# Antibody mutations against an HTH cro/C1-type domain-containing protein

The target was an HTH cro/C1-type domain-containing protein from Eubacteriales.

Target sequence: MVIVLVDYVGIIKARRKKFGYSQYKMAALVGITQPFYNEIERGTKKPSLEVFFKICEVLHISVMSEASDDHV

Starting antibody Fv, numbered sequentially along its heavy (H:) and light (L:) chains: VH: EVQLLESGGGLVQPGGSLRLSCAASGFTVRSYFMAWVRQAPGKGLEWVSLLVPNSDRTYYADSVKGRFTISRDNSKNTLFLQMNRLRVEDTAVYFCVRDPVRGYPAFSLWGRGTLVTVSS VL: DIQMTQSPSTLSASVGDRVTMTCRASQTVDDDLAWYQQKPGKAPKLLIYQVSKLQSGIPSRFSGSGSGTEFTLTISSLQPDDVATYYCQQDFSGPTFGLGTKVEIK

All structures and binding effects here are model predictions, and experiments might show something different.

## L:D30S/L:D91Y/L:S93Y

In the starting binder, L:D30S/L:D91Y/L:S93Y sharply reduced predicted binding. L:Asp30, in CDR-L1, had formed salt bridges with the target's Arg16 and Lys17. In CDR-L3, L:Asp91 had hydrogen-bonded to target Ser22 and paired with Lys25, while L:Ser93 only grazed Tyr24 and Gln34.

This candidate could not be placed reliably on the target, so its new contacts were unknown. Removing two carboxylates from beside basic residues while adding two bulky rings could have cost both charge pairing and fit, but no single mutation could be blamed. The starting design was retained.

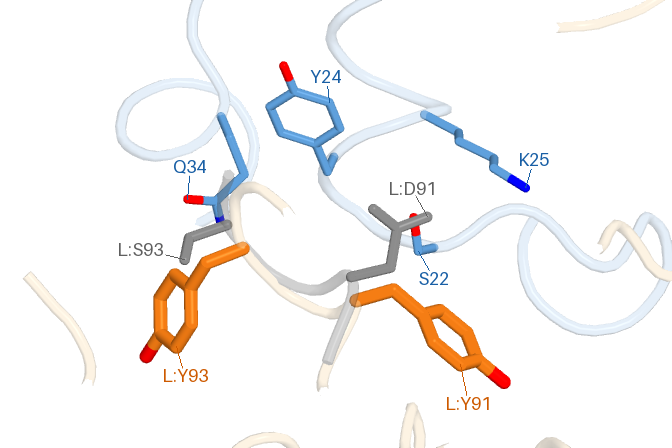
L:D91Y and L:S93Y near target Ser22, Tyr24, Lys25 and Gln34, with old side chains in gray, new ones in orange and target residues in blue. Each close-up shows one of several predicted models, with close polar atoms joined by dashes; the description keeps to bonds found in a majority of the models.

## L:D32S

The candidate carrying L:D32S outperformed the starting design in predicted binding. In CDR-L1, L:Asp32 had made a salt bridge with target Arg16, rested against Ser22 and hydrogen-bonded to the backbone of Gln23. Serine kept only a faint contact with Ser22. Elsewhere, H:Val101 lost a backbone hydrogen bond to target Tyr21, and L:Asp30 no longer lay close to the like charge of target Glu41.

The lost bonds did not explain the gain. A small neutral residue may have eased crowding of negative charge in a loop with three consecutive aspartates, or avoided the cost of stripping water from a carboxylate. This became the best design so far.

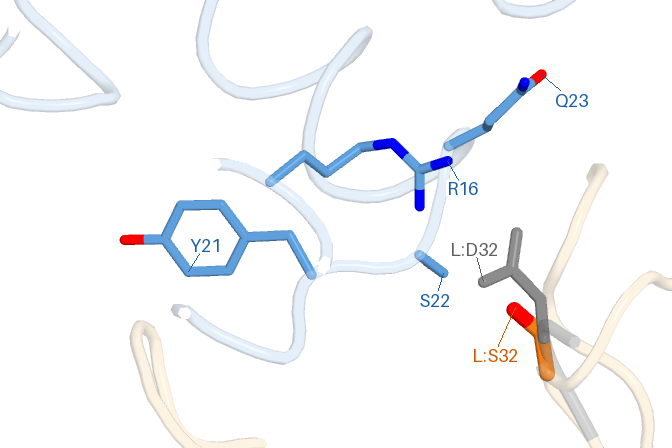
L:D32S beside target Arg16, Tyr21, Ser22 and Gln23.

## H:Y59V

Taken on its own, H:Y59V appeared to be binding-neutral in the predictions. The CDR-H2 tyrosine had leaned on target Ala28, whereas valine met Tyr24 on the same helix. H:Arg57 also came near the like charge of target Lys54. One nonpolar contact seemed to substitute for another, suggesting that the ring was dispensable. The mutation was not kept.

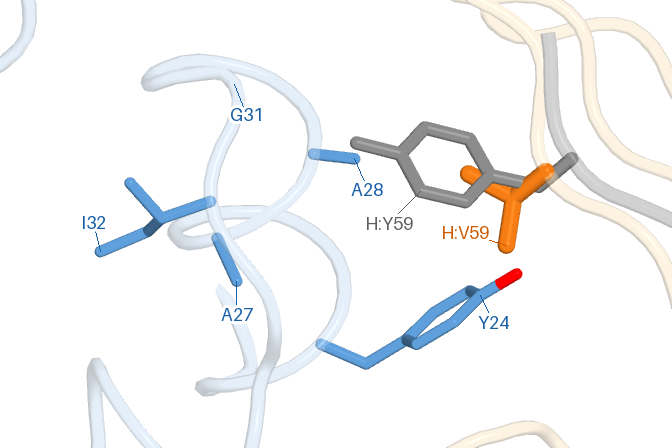
H:Y59V with target Tyr24, Ala28 and their neighbors.

## H:R57D/L:S32D/L:F92Y

Once H:R57D/L:S32D/L:F92Y was introduced, the modelled interaction weakened greatly. H:Arg57, in CDR-H2, had hydrogen-bonded to the backbone of target Ala28 and lain against Gly31. The shorter aspartate, which cannot donate such a bond, just brushed Gly31. Nearby, H:Val52 lost contact with target Leu29 and H:Phe33 gained one with Ala28.

The restored L:Asp32 regained its contacts with target Ser22 and Gln23, but not the Arg16 salt bridge. In CDR-L3, L:Tyr92 preserved phenylalanine's contacts with Gln23 and the Tyr24 backbone, and added hydrogen bonds to Gln34 and Asn38. These extra bonds did not rescue the candidate. Losing the arginine and undoing L:D32S were both plausible causes, and none of the mutations was kept.

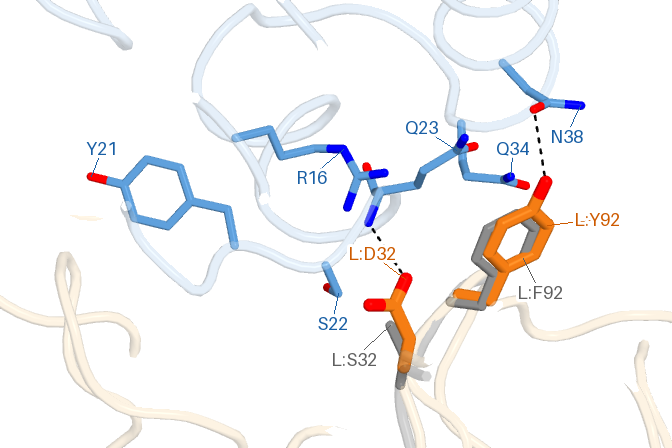
L:F92Y and L:S32D near target Arg16, Ser22, Gln23, Gln34 and Asn38.

## H:D99E/L:D30S/L:S93N

The predicted affinity of the H:D99E/L:D30S/L:S93N candidate came out far behind the best design so far. In CDR-H3, H:Glu99 retained aspartate's salt bridge with target Lys25. L:Asn93 settled against target Gln34, which serine had scarcely reached. L:Ser30 gave up the salt bridge to target Lys17.

That charge pair was the clearest loss, although the longer glutamate or the asparagine could also have fitted poorly. The set was discarded.

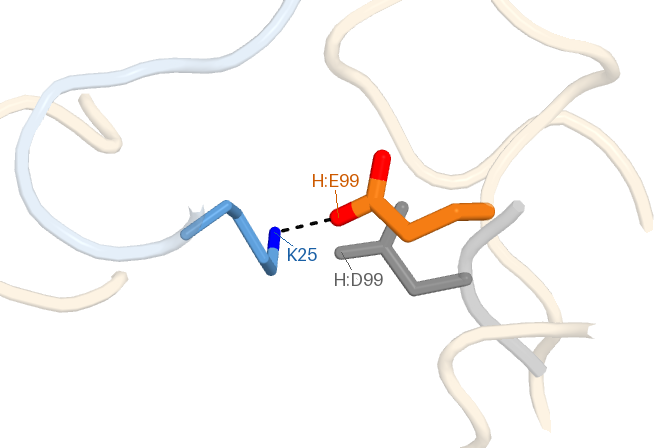
H:D99E beside target Lys25.

## H:R102M

In this binder, H:R102M left predicted binding essentially unaltered. The CDR-H3 arginine had lain against target Phe19, while methionine found no lasting partner. Arginine can interact favorably with aromatic rings, but this contact apparently contributed little. The mutation was not carried forward.

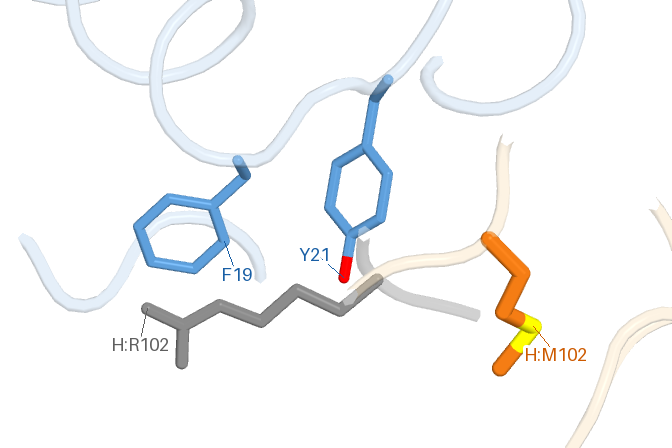
H:R102M near target Phe19 and Tyr21.

## L:G94K

With L:G94K, the binder was predicted to bind better than the best design so far. Glycine at this CDR-L3 position had made only glancing contact with target Tyr24, and lysine supplied a side chain that lay against it. Lysine's methylene groups can cover an aromatic surface while its charged tip stays in water, which may explain the gain. The mutation joined L:D32S in the best design so far.

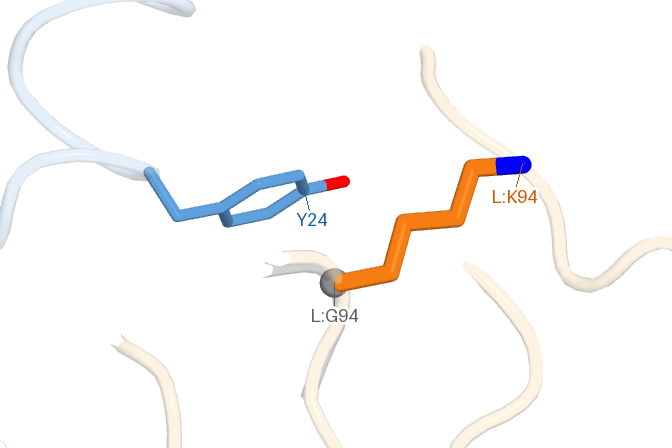
L:G94K beside target Tyr24.

## H:G103L

By itself, H:G103L appeared to have little effect on computed binding. H:Gly103, in CDR-H3, had formed a backbone-to-backbone hydrogen bond with target Phe19. Leucine preserved it and added side-chain contact with the same residue. As with H:R102M, changing the packing around Phe19 seemed to matter little. Glycine was retained.

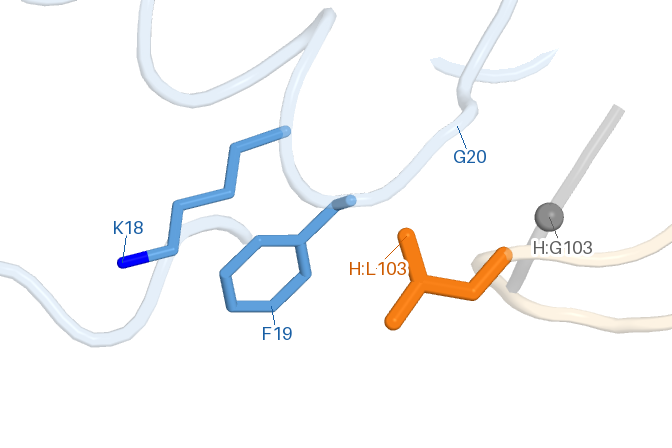
H:G103L near target Lys18, Phe19 and Gly20.

## L:S32Q/L:S93T/L:K94M

When L:S32Q/L:S93T/L:K94M was introduced, the predicted interaction became much weaker. L:Gln32 pressed against target Ser22 more than serine had. L:Thr93 maintained the contact that serine by then made with Gln34, and L:Met94 took lysine's place against Tyr24.

The visible losses fell on unchanged neighbors: L:Asp91 lost its side-chain hydrogen bond to target Ser22, and L:Phe92 its contact with Asn38. The larger glutamine may have crowded Ser22, consistent with the earlier preference for serine over aspartate, but its effect could not be separated from the other two. The candidate was set aside.

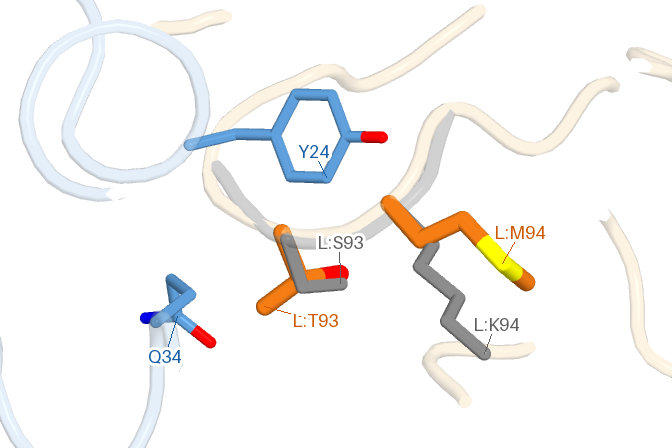
L:S93T and L:K94M near target Tyr24 and Gln34.

## L:D91N

Set against the best design so far, the L:D91N candidate came out behind in predicted affinity. L:Asp91 had engaged target Ser22 through both its backbone and its side chain, and asparagine kept only the backbone bond. Across the interface, H:Val52 and H:Pro53 lost their contacts with target Leu29.

Because the two side chains are nearly the same size, the result pointed to the carboxylate itself. It is a stronger hydrogen-bond acceptor than an amide and may have helped seat the whole binder. Aspartate stayed.

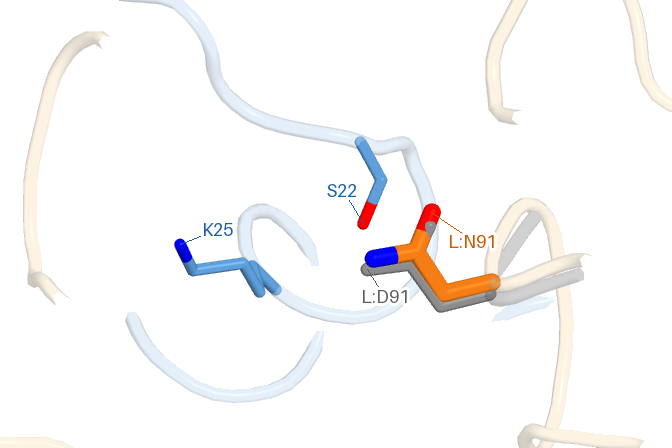
L:D91N beside target Ser22 and Lys25.

## H:Y59D/H:D99S/L:D30E

In this binder, H:Y59D/H:D99S/L:D30E boosted predicted binding. H:Asp59 exchanged tyrosine's contact with target Ala28 for a hydrogen bond to Tyr24. H:Ser99 replaced the salt bridge to target Lys25 with a hydrogen bond. L:Glu30 bridged both Arg16 and Lys17 of the target, where aspartate had by then reached only Lys17, although it also approached the like-charged Glu41. Contacts between H:Trp47 and target Tyr24, and between L:Phe92 and target Asn38, disappeared.

Glutamate's longer reach and the new bond to Tyr24 were plausible contributors, but none of the mutations was tested alone. In this combination, at least, Lys25 did not require an acid at H:99. All three were carried into the best design so far.

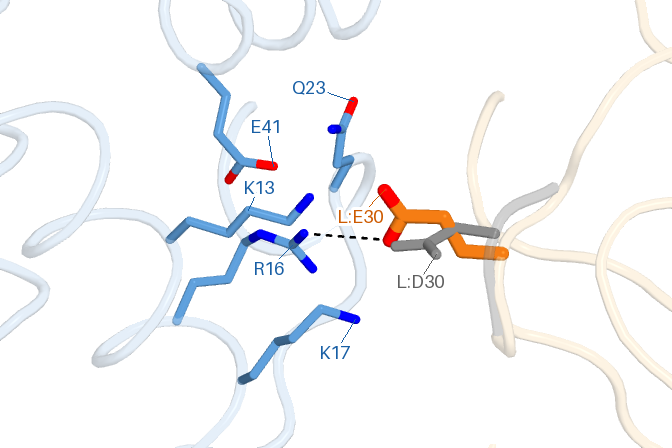
L:D30E among target Lys13, Arg16, Lys17, Gln23 and Glu41.

## L:F92L

The candidate carrying L:F92L fell far short of the best design so far in modelled binding. L:Phe92 had contacted both Gln23 and Gln34 of the target while its backbone hydrogen-bonded to that of Tyr24. Leucine retained the backbone bond and the Gln23 contact but no longer reached Gln34.

A broad, flat ring apparently spanned the two glutamines in a way that a branched side chain could not. The earlier tyrosine had come with other mutations, so its own merit remained unknown. Phenylalanine was retained.

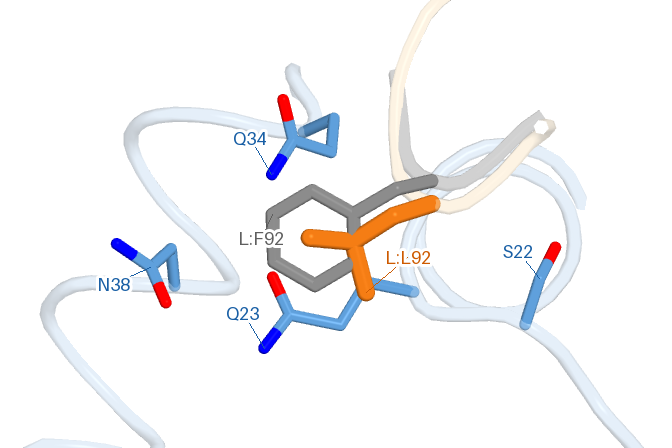
L:F92L near target Ser22, Gln23, Gln34 and Asn38.

## H:P105W

Taken alone, H:P105W appeared to make little difference to predicted binding. The CDR-H3 proline had only skimmed target Lys25. With tryptophan, the backbone at this position hydrogen-bonded to that lysine, but the large ring found no partner on the target. The site seemed to tolerate bulk without rewarding it, and the mutation was not kept.

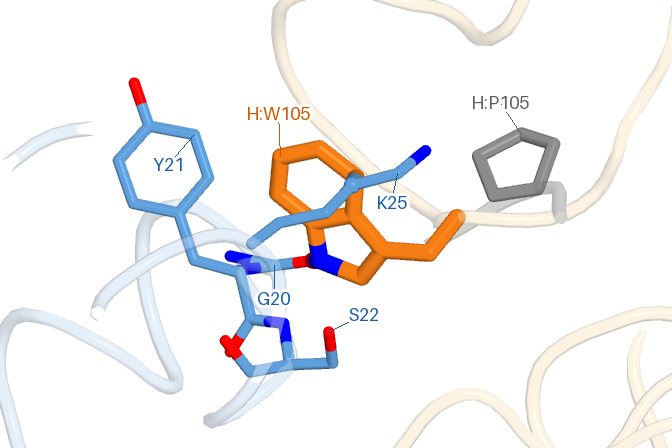
H:P105W near target Gly20, Tyr21, Ser22 and Lys25.

## H:F33P/H:G103F/L:D91Y

Once H:F33P/H:G103F/L:D91Y was introduced, the computed interaction weakened drastically. H:Phe33, in CDR-H1, had rested on target Lys25 and Leu29. H:Gly103 had bonded to the Phe19 backbone, and L:Asp91 to Ser22. No dependable arrangement of the new complex emerged.

Both candidates containing L:D91Y lacked a reliable pose, and even asparagine had been unfavorable there, making that mutation a likely contributor. However, proline also removed an aromatic contact and could have distorted CDR-H1, and the effect of H:Phe103 was unresolved. The set was discarded.

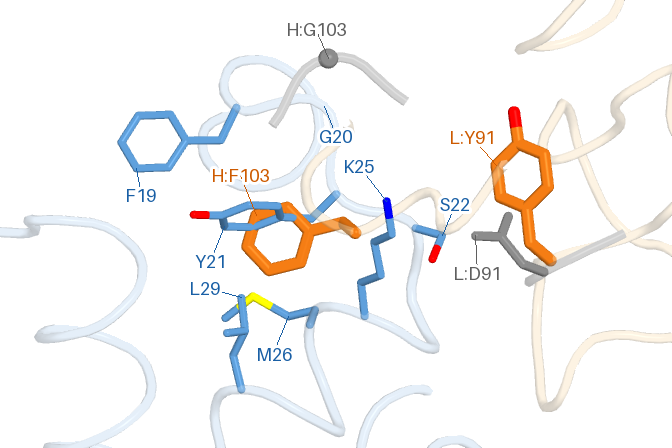
H:G103F and L:D91Y laid onto the earlier design's pose, near target Phe19, Tyr21, Ser22 and Lys25.

## H:P100Q

The predicted affinity of the H:P100Q candidate came out about even with the best design so far. Proline and glutamine at this CDR-H3 position made the same backbone hydrogen bond to target Lys25, which probably explained the tolerance. A new contact between H:Tyr104 and target Ser22 brought no evident benefit, and proline stayed.

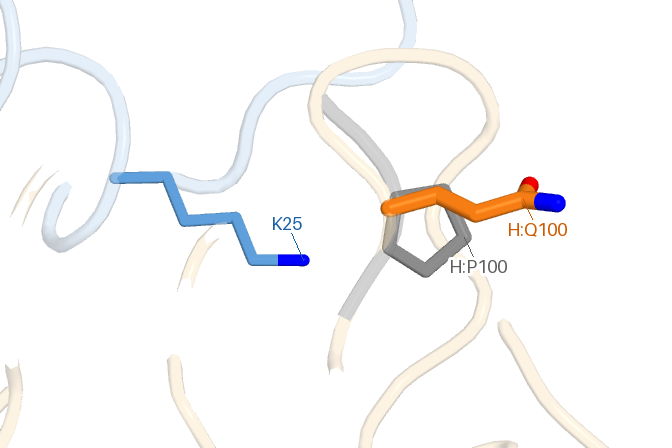
H:P100Q beside target Lys25.

## The final design

The best design overall carried H:Y59D/H:D99S/L:D30E/L:D32S/L:G94K. It was predicted to bind far better than the starting antibody, and its interface was modelled with confidence.

Final sequences: VH: EVQLLESGGGLVQPGGSLRLSCAASGFTVRSYFMAWVRQAPGKGLEWVSLLVPNSDRTDYADSVKGRFTISRDNSKNTLFLQMNRLRVEDTAVYFCVRSPVRGYPAFSLWGRGTLVTVSS VL: DIQMTQSPSTLSASVGDRVTMTCRASQTVEDSLAWYQQKPGKAPKLLIYQVSKLQSGIPSRFSGSGSGTEFTLTISSLQPDDVATYYCQQDFSKPTFGLGTKVEIK

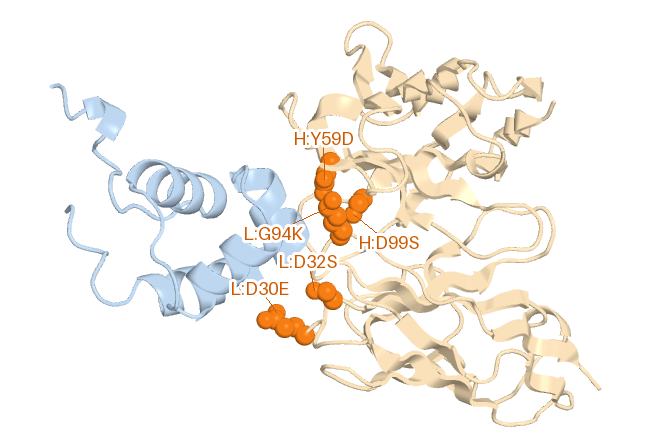
The whole final complex, with the target in pale blue, the binder in pale orange and the side chains that differ from the start as orange spheres.

## What the target wanted from a binder

The predictions favored a firm hold by CDR-L3 on the target's Ser22 to Tyr24 and nearby Gln34. The clearest preferences were for aspartate at L:91 to bond with Ser22, phenylalanine at L:92 to span Gln23 and Gln34, and lysine rather than glycine at L:94 to cover Tyr24. Beside Ser22, a small neutral serine at L:32 was preferred to aspartate.

Support for the remaining choices was less direct. The best design offered acids at L:30 and L:31 to target Arg16 and Lys17, aspartate at H:59 to Tyr24 and serine at H:99 to Lys25. It also kept the nonpolar H:Phe33, H:Val52 and H:Pro53 around target Leu29, with H:Arg57 bonded to the Ala28 backbone.

The predictions argued against neutralizing L:91 or replacing the ring at L:92 with leucine. Tyrosine at L:91, serine at L:30, glutamine at L:32, aspartate at H:57 and proline at H:33 warranted caution, having appeared only in unfavorable combinations. Single substitutions at H:100, H:102, H:103 and H:105 made little predicted difference, so extra contacts from that part of CDR-H3 offered no clear return.